# Designing a minibinder against dTDP-4-dehydrorhamnose 3,5-epimerase

A leucine sits on a strand of the target, an oily side chain close to loops rich in aspartate and arginine. The target is dTDP-4-dehydrorhamnose 3,5-epimerase from Actinomycetota, and the design is a helical minibinder of 67 residues.

Target sequence: MRIEATDLADVLLLIPEPFRDDRGLFTRTFDAAEFDAHLGEPGAAARFVQDSQSRSHRGVVRGMHGRCGRGEAKLVRCAHGAVHDVLVDIRPGSPTFGRQQAFLLDDNDFRHLYVPPGFLHGFQALSAVADVCYRIDRPHDPAEDLGVAYDDPELAIDWPQPVTLVSARDAGAGSWRELLAALHLTPRS

Starting binder sequence: SEEEYVKVLASVLSEYGLNDYSKYGLKVIVEEMRQKFNIPKGAPLTPENEKKLREFATDFAKRVAAQ

In silico complex, binder last:
Amino acid sequence: MRIEATDLADVLLLIPEPFRDDRGLFTRTFDAAEFDAHLGEPGAAARFVQDSQSRSHRGVVRGMHGRCGRGEAKLVRCAHGAVHDVLVDIRPGSPTFGRQQAFLLDDNDFRHLYVPPGFLHGFQALSAVADVCYRIDRPHDPAEDLGVAYDDPELAIDWPQPVTLVSARDAGAGSWRELLAALHLTPRS
Amino acid sequence: SEEEYVKVLASVLSEYGLNDYSKYGLKVIVEEMRQKFNIPKGAPLTPENEKKLREFATDFAKRVAAQ
């Protein structure tokens, strides 16, 4: 497993090395010892205590989801199909605050994203069916939930395909400007 | 240039009926291909790199289109 930096501060790509033969493939998608060593934090991997999975049809967007308060870190991968996964840095003191980066996650190489607390997260399913697996390092606290509209004109996320469906909750999410106000920040533009 | 990579990717995707990708979405896919083959950002589209891109793009398109 190889671990690489991204354009977003503290966000990491965990890149498996699948072994392939006539039966299919085998890959280790996560290794706790390599993860802890890279972070320089013994026991960091052991904090991931809650796993969840979603299944989405082509063009569905889920997001943009974040947390206020302490939040949690996430490990995100696509177990089946392909997604366009988007992160936005909302940590006020970050050198990449307000920046976004997108990633192709799929079941060809099972790349994992490590996402520290303080990011908005969302994705668009690119395949007919896409299964996304999440692991979080604290139990989910609904009191910390926040969201920003997937189609917010100031955030201006460029989804690669037409959006086919979002949940009522995601469709009703607030604006980027409202989030900045809640974080006690001045809008950039 | 990145535009040359994107153009080749878009051409391959169109053969599978995948014609509605945004330019930014195509750039993200090109970047994954570069990382997979250790091709530096800014590297020219050599015949060898084009072969790698076409193989990657064909495999991607088949998986996404096939469901």

All structures and binding outcomes here come from computation, not from measurement. Each trial makes a mutation in the parent sequence, meaning the best binder design so far.

## 1. E32S

Binder E32 lies on helix 2 and has no contacts that can be assigned, because the starting design cannot be placed reliably on the target. What happens when it becomes serine?

Predicted binding is greatly improved, and E32S enters the parent sequence. S32 rests against target L104 and hydrogen bonds to target R111. The target's D106 and D109 are nearby, so the gain may come largely from removing a negative charge that they would repel.

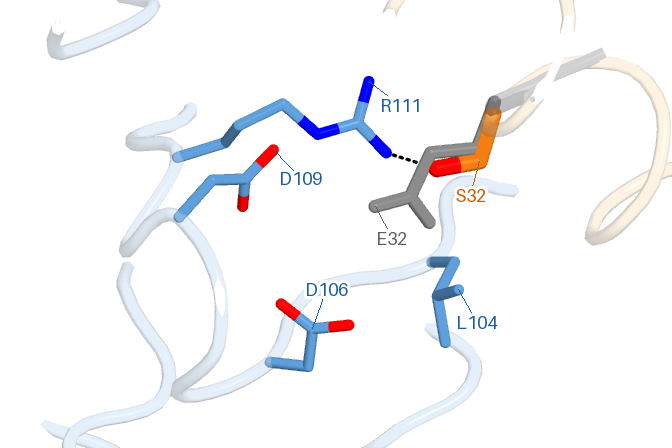
E32S, with the old side chain in gray, the new one in orange, and target L104, D106, D109 and R111 in blue. Here and below, any dashes link polar atoms that lie close in one sampled model; only those that persist from model to model count as bonds in the text.

## 2. V64E

Binder V64, on helix 3, hydrogen bonds through its backbone to target R58. How does glutamate fare in its place?

Computed binding goes down, so valine stays. E64 forms a salt bridge with R58 and touches target S127, while binder Y21 and K36 gain contacts with target Q161 and D109, respectively. These additions may not repay the cost of stripping water from a charged group near the target's nonpolar L126.

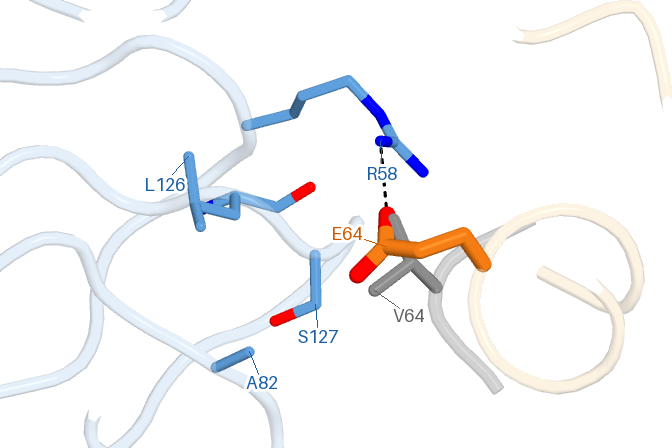
V64E beside target R58, A82, L126 and S127.

## 3. V64D

Aspartate carries the same charge on a shorter side chain. What does it do in place of binder V64, whose backbone bonds to target R58?

This mutation is expected to reduce affinity and is set aside. D64 also makes a salt bridge with R58, and binder Y21 again hydrogen bonds to target Q161. Both acids fall short of valine, which suggests that an ion pair here is worth less than a branched, nonpolar side chain.

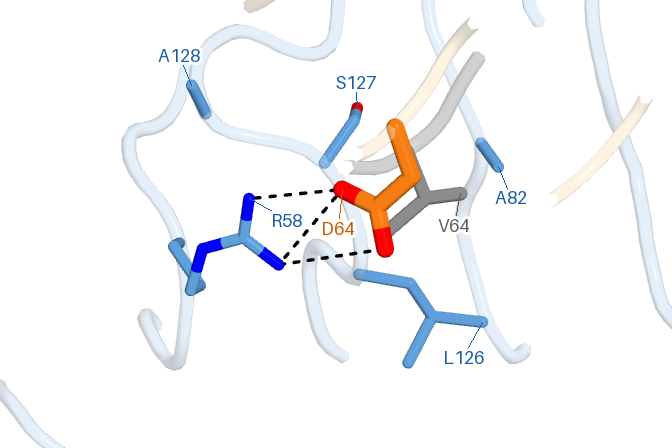
V64D with target R58, A82, L126, S127 and A128.

## 4. S22Y

From a binder loop, S22 hydrogen bonds to target D158 and lies against target P160, with which it also shares a backbone hydrogen bond. What follows from changing it to tyrosine?

Predicted binding is sharply reduced, and the parent sequence keeps S22. Y22 finds no lasting contact with the target. Binder Y21 loses its packing against target Q161, as does binder Y24 against target H84 and A102, although binder D59 and R63 gain hydrogen bonds to target N108. The ring probably cannot fit where serine does and displaces this part of the binder.

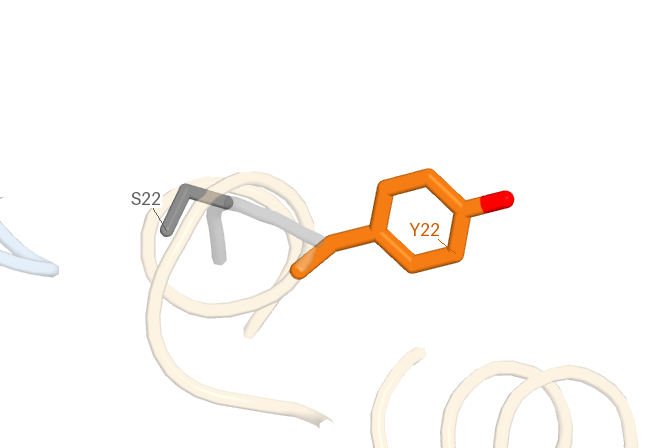
S22Y, with the old binder laid onto the new pose and no target residue close enough to be drawn.

## 5. V64A

Alanine trims the side chain of binder V64 without adding a charge. With valine's link to target R58 running through the backbone, how does the design respond?

Affinity is predicted to fall, so the mutation is dropped. A64 keeps the backbone bond to R58, and binder D20 gains a hydrogen bond to target Q161. The contacts do not explain the loss, though nonpolar bulk near target L126 may matter.

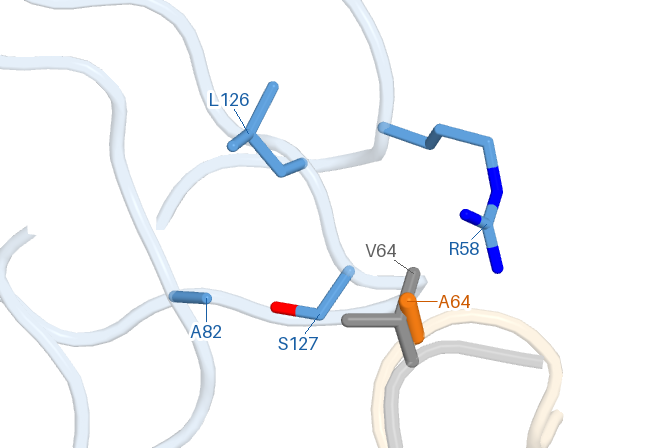
V64A near target R58, A82, L126 and S127.

## 6. S32Q

Binder S32 touches target L104 and hydrogen bonds to target R111. What is the effect of glutamine, which is longer but also neutral?

Predicted binding is essentially unchanged, and serine remains. Q32 lies against L104 and R111 and hydrogen bonds to both R111 and target D109. Elsewhere, binder K36 gains a salt bridge with D109, and binder S22 trades its bond to target D158 for one to the backbone of target W159. Since glutamine is about the size of glutamate, the trouble with the original E32 is more likely charge than length.

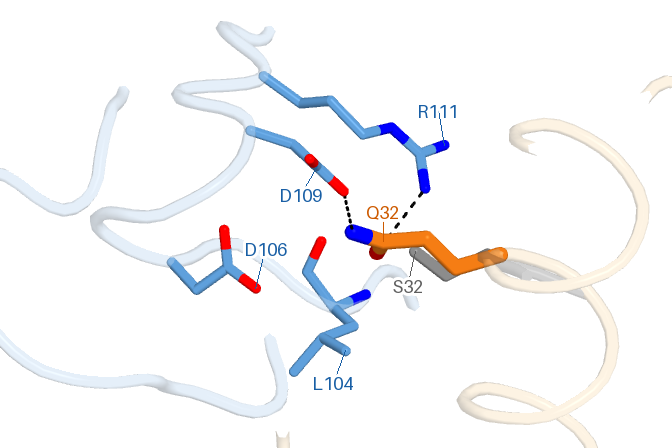
S32Q among target L104, D106, D109 and R111.

## 7. R63Y

On helix 3, binder R63 forms salt bridges with target D106 and D107 and leans on target N108. How does tyrosine compare?

Computed binding drops steeply, so R63 is retained. Y63 contacts target G81 and D107, hydrogen bonding to D107 and to the G81 backbone, while binder F60 and V64 settle against target L126. A neutral ring apparently cannot replace a positive charge facing this acidic pair.

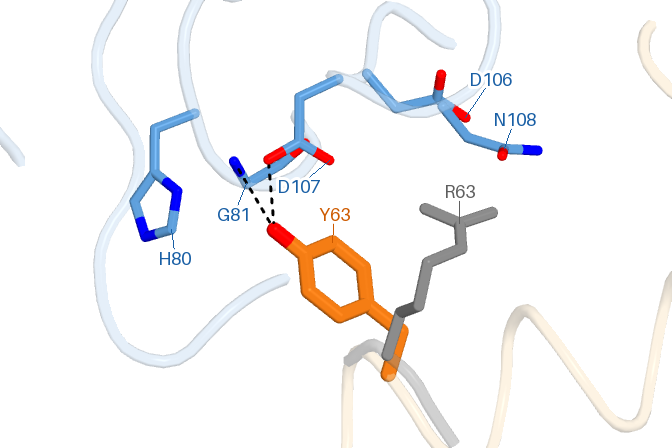
R63Y with target H80, G81, D106, D107 and N108.

## 8. V28A

Binder V28, on helix 2, nestles against the target's strand residues H84, A102, F103 and L104. What comes of replacing it with alanine?

The mutation is expected to reduce affinity by a wide margin and is not kept. A28 only grazes H84 and A102 and no longer reaches F103 or L104. Binder Y21 and S22 add hydrogen bonds to the target loop spanning D158 to Q161, but these seem a poor substitute for close hydrophobic packing.

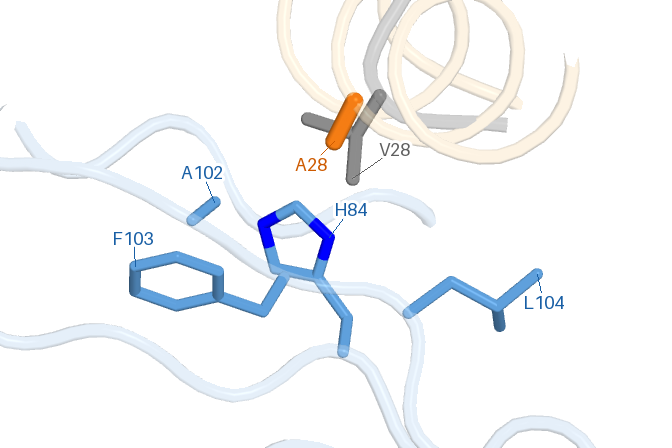
V28A facing target H84, A102, F103 and L104.

## 9. V64L

Leucine offers a larger nonpolar side chain at binder position 64, where valine's backbone bonds to target R58. Which way does the prediction go?

Computed binding holds about level, and the parent sequence stays as it is. L64 preserves the backbone bond and reaches target L126 and S127, and binder Q67 gains a hydrogen bond to S127. With leucine matching valine while alanine and both acids do worse, the position seems to prefer a hydrophobic residue at least as large as valine.

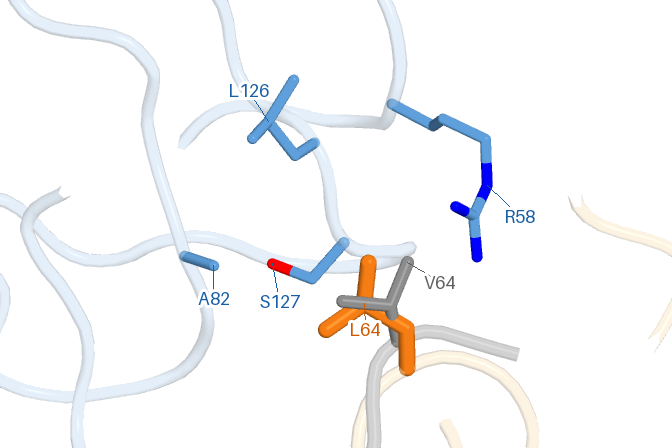
V64L alongside target R58, A82, L126 and S127.

## 10. F60M

Binder F60 extends from helix 3 to rest on target L104. What happens when flexible methionine replaces the ring?

There is no appreciable change in predicted binding, so F60 stays. M60 still covers L104. Binder K36 gains packing and a salt bridge with target D109, and binder N38 hydrogen bonds to target R2. The position probably needs nonpolar surface more than it needs an aromatic ring.

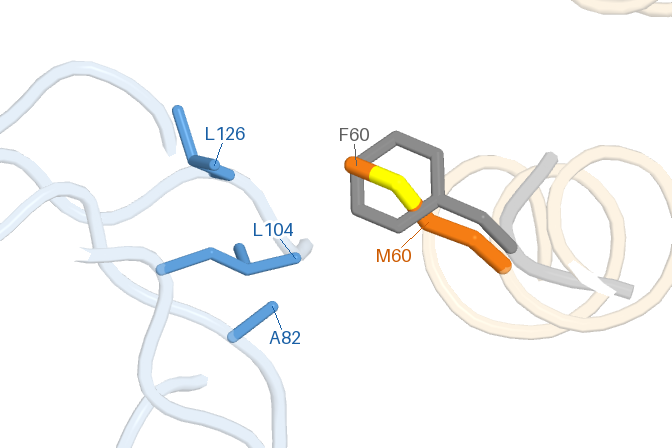
F60M with target A82, L104 and L126.

## 11. V28S

Serine would put a small polar group where binder V28 meets target H84, A102, F103 and L104. How does that exchange turn out?

Predicted binding is greatly reduced, and valine is kept. S28 makes only glancing contact with H84 and A102. Binder Y24 loses its packing on those same residues, and binder S22 loses its packing on target P160, despite new hydrogen bonds from binder Y21, S22 and S32. Together with V28A, this suggests that position 28 has to fill the space over the strands with nonpolar bulk.

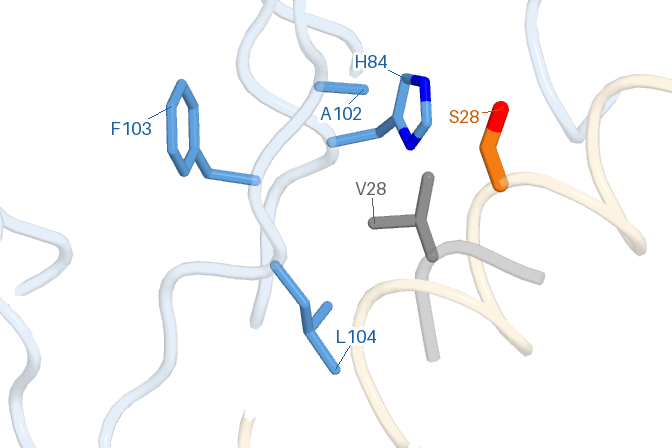
V28S facing target H84, A102, F103 and L104.

## 12. G25A

Binder G25, on helix 2, just brushes target H84 and P160. What does adding a methyl group do?

Computed binding goes up, and G25A joins E32S in the parent sequence. A25 sits against P160, while binder S22 gives up its packing and backbone bond there. Binder Y21 switches from packing against target Q161 to hydrogen bonding with it. The backbone of binder S32 bonds to target R111, and binder K36 bonds to target N108. The methyl plausibly fills a small gap, and alanine may also steady the helix better than glycine.

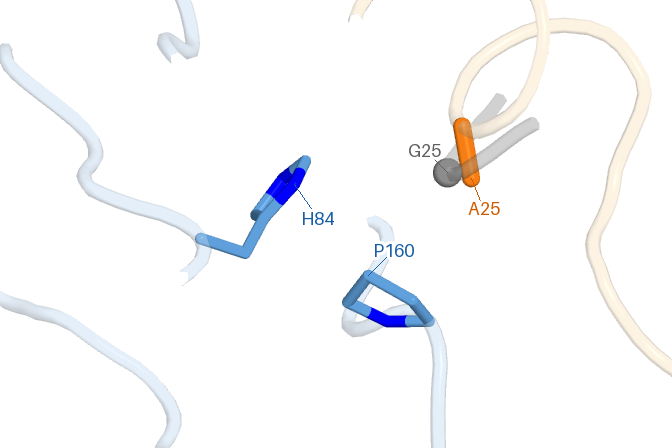
G25A near target H84 and P160.

## 13. D59S

In the new parent sequence, binder D59 on helix 3 hydrogen bonds to target N108. What is the result of putting serine there?

Predicted binding stays about the same, and the mutation is not carried forward. S59 has no persistent partner on the target. Binder Y24 also loses packing with target D158, as does binder R63 with target D107. The bond to N108 probably contributes little, as is common where water competes for polar groups.

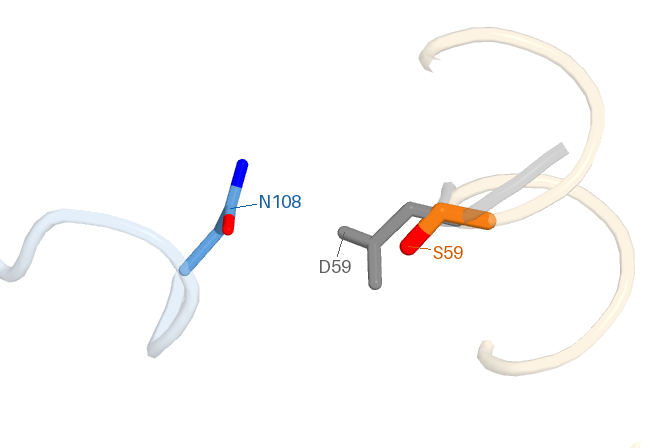
D59S with target N108.

## 14. K36F

Binder K36, on helix 2, hydrogen bonds to target N108 and lies near target R20, which is also positively charged. How does phenylalanine perform here?

It is expected to enhance affinity, and K36F becomes part of the parent sequence. F36 lies against target N108 and D109, while binder V28 regains contact with target L104 and binder Q35 meets target I15. Relief of repulsion from R20 and the ring's packing against the loop may both help, and this trial cannot separate them.

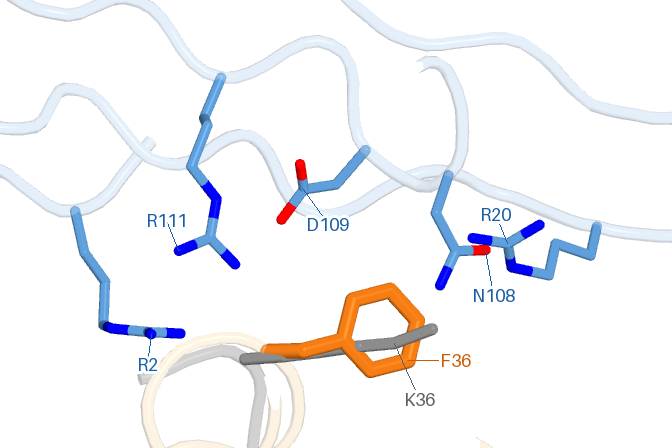
K36F among target R2, R20, N108, D109 and R111.

## 15. I29L

Binder I29, on helix 2, contacts target L104. What happens with its isomer, leucine?

Computed binding is effectively unchanged, so I29 remains. L29 also touches L104, although binder V28 and F56 lose their contacts with it and binder Y21 gains packing on target Q161. The different branching seems to redistribute contacts without a net benefit.

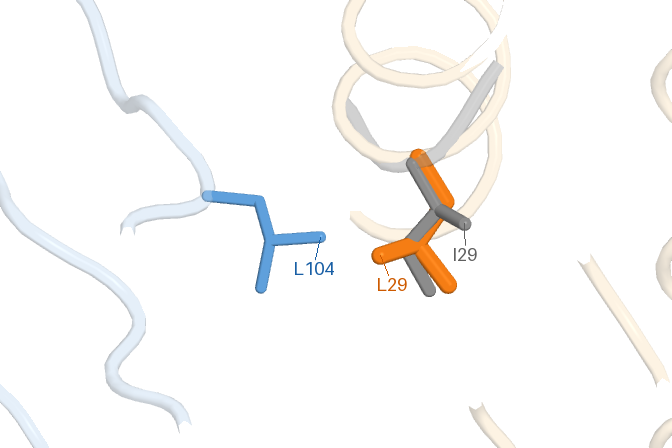
I29L beside target L104.

## The resulting design

The best design overall carries E32S, G25A and K36F. Its predicted binding is greatly improved over the start, and its interface is modelled with confidence.

Final binder sequence: SEEEYVKVLASVLSEYGLNDYSKYALKVIVESMRQFFNIPKGAPLTPENEKKLREFATDFAKRVAAQ

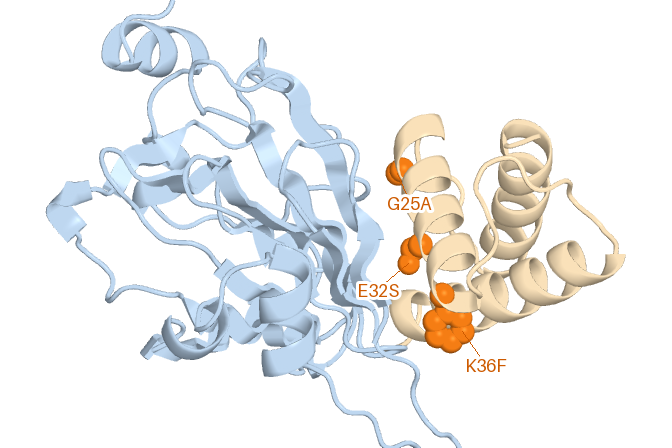
The whole final complex, with the target in pale blue, the binder in pale orange and the side chains that differ from the start as orange spheres.

## What this target wants from a binder

The predictions favor a hydrophobic center around target L104, supplied by binder V28, I29, F56 and F60. Position 28 does far better with valine than with alanine or serine, whereas leucine at 29 and methionine at 60 are tolerated. Near target P160, they favor alanine over glycine at binder position 25 and a compact serine over tyrosine at 22.

Around that center, the preferred charge depends on the nearest target residues. Binder position 63 favors arginine opposite target D106 and D107, position 32 a neutral polar residue such as serine or glutamine, and position 36 phenylalanine over lysine near target R20. Binder position 64 does best with valine or leucine beside target L126.

The predictions argue against acids at binder positions 32 and 64, smaller side chains at 28 and 64, a bulky ring at 22 and loss of the charge at 63. They also caution against trading close nonpolar packing for extra hydrogen bonds or salt bridges.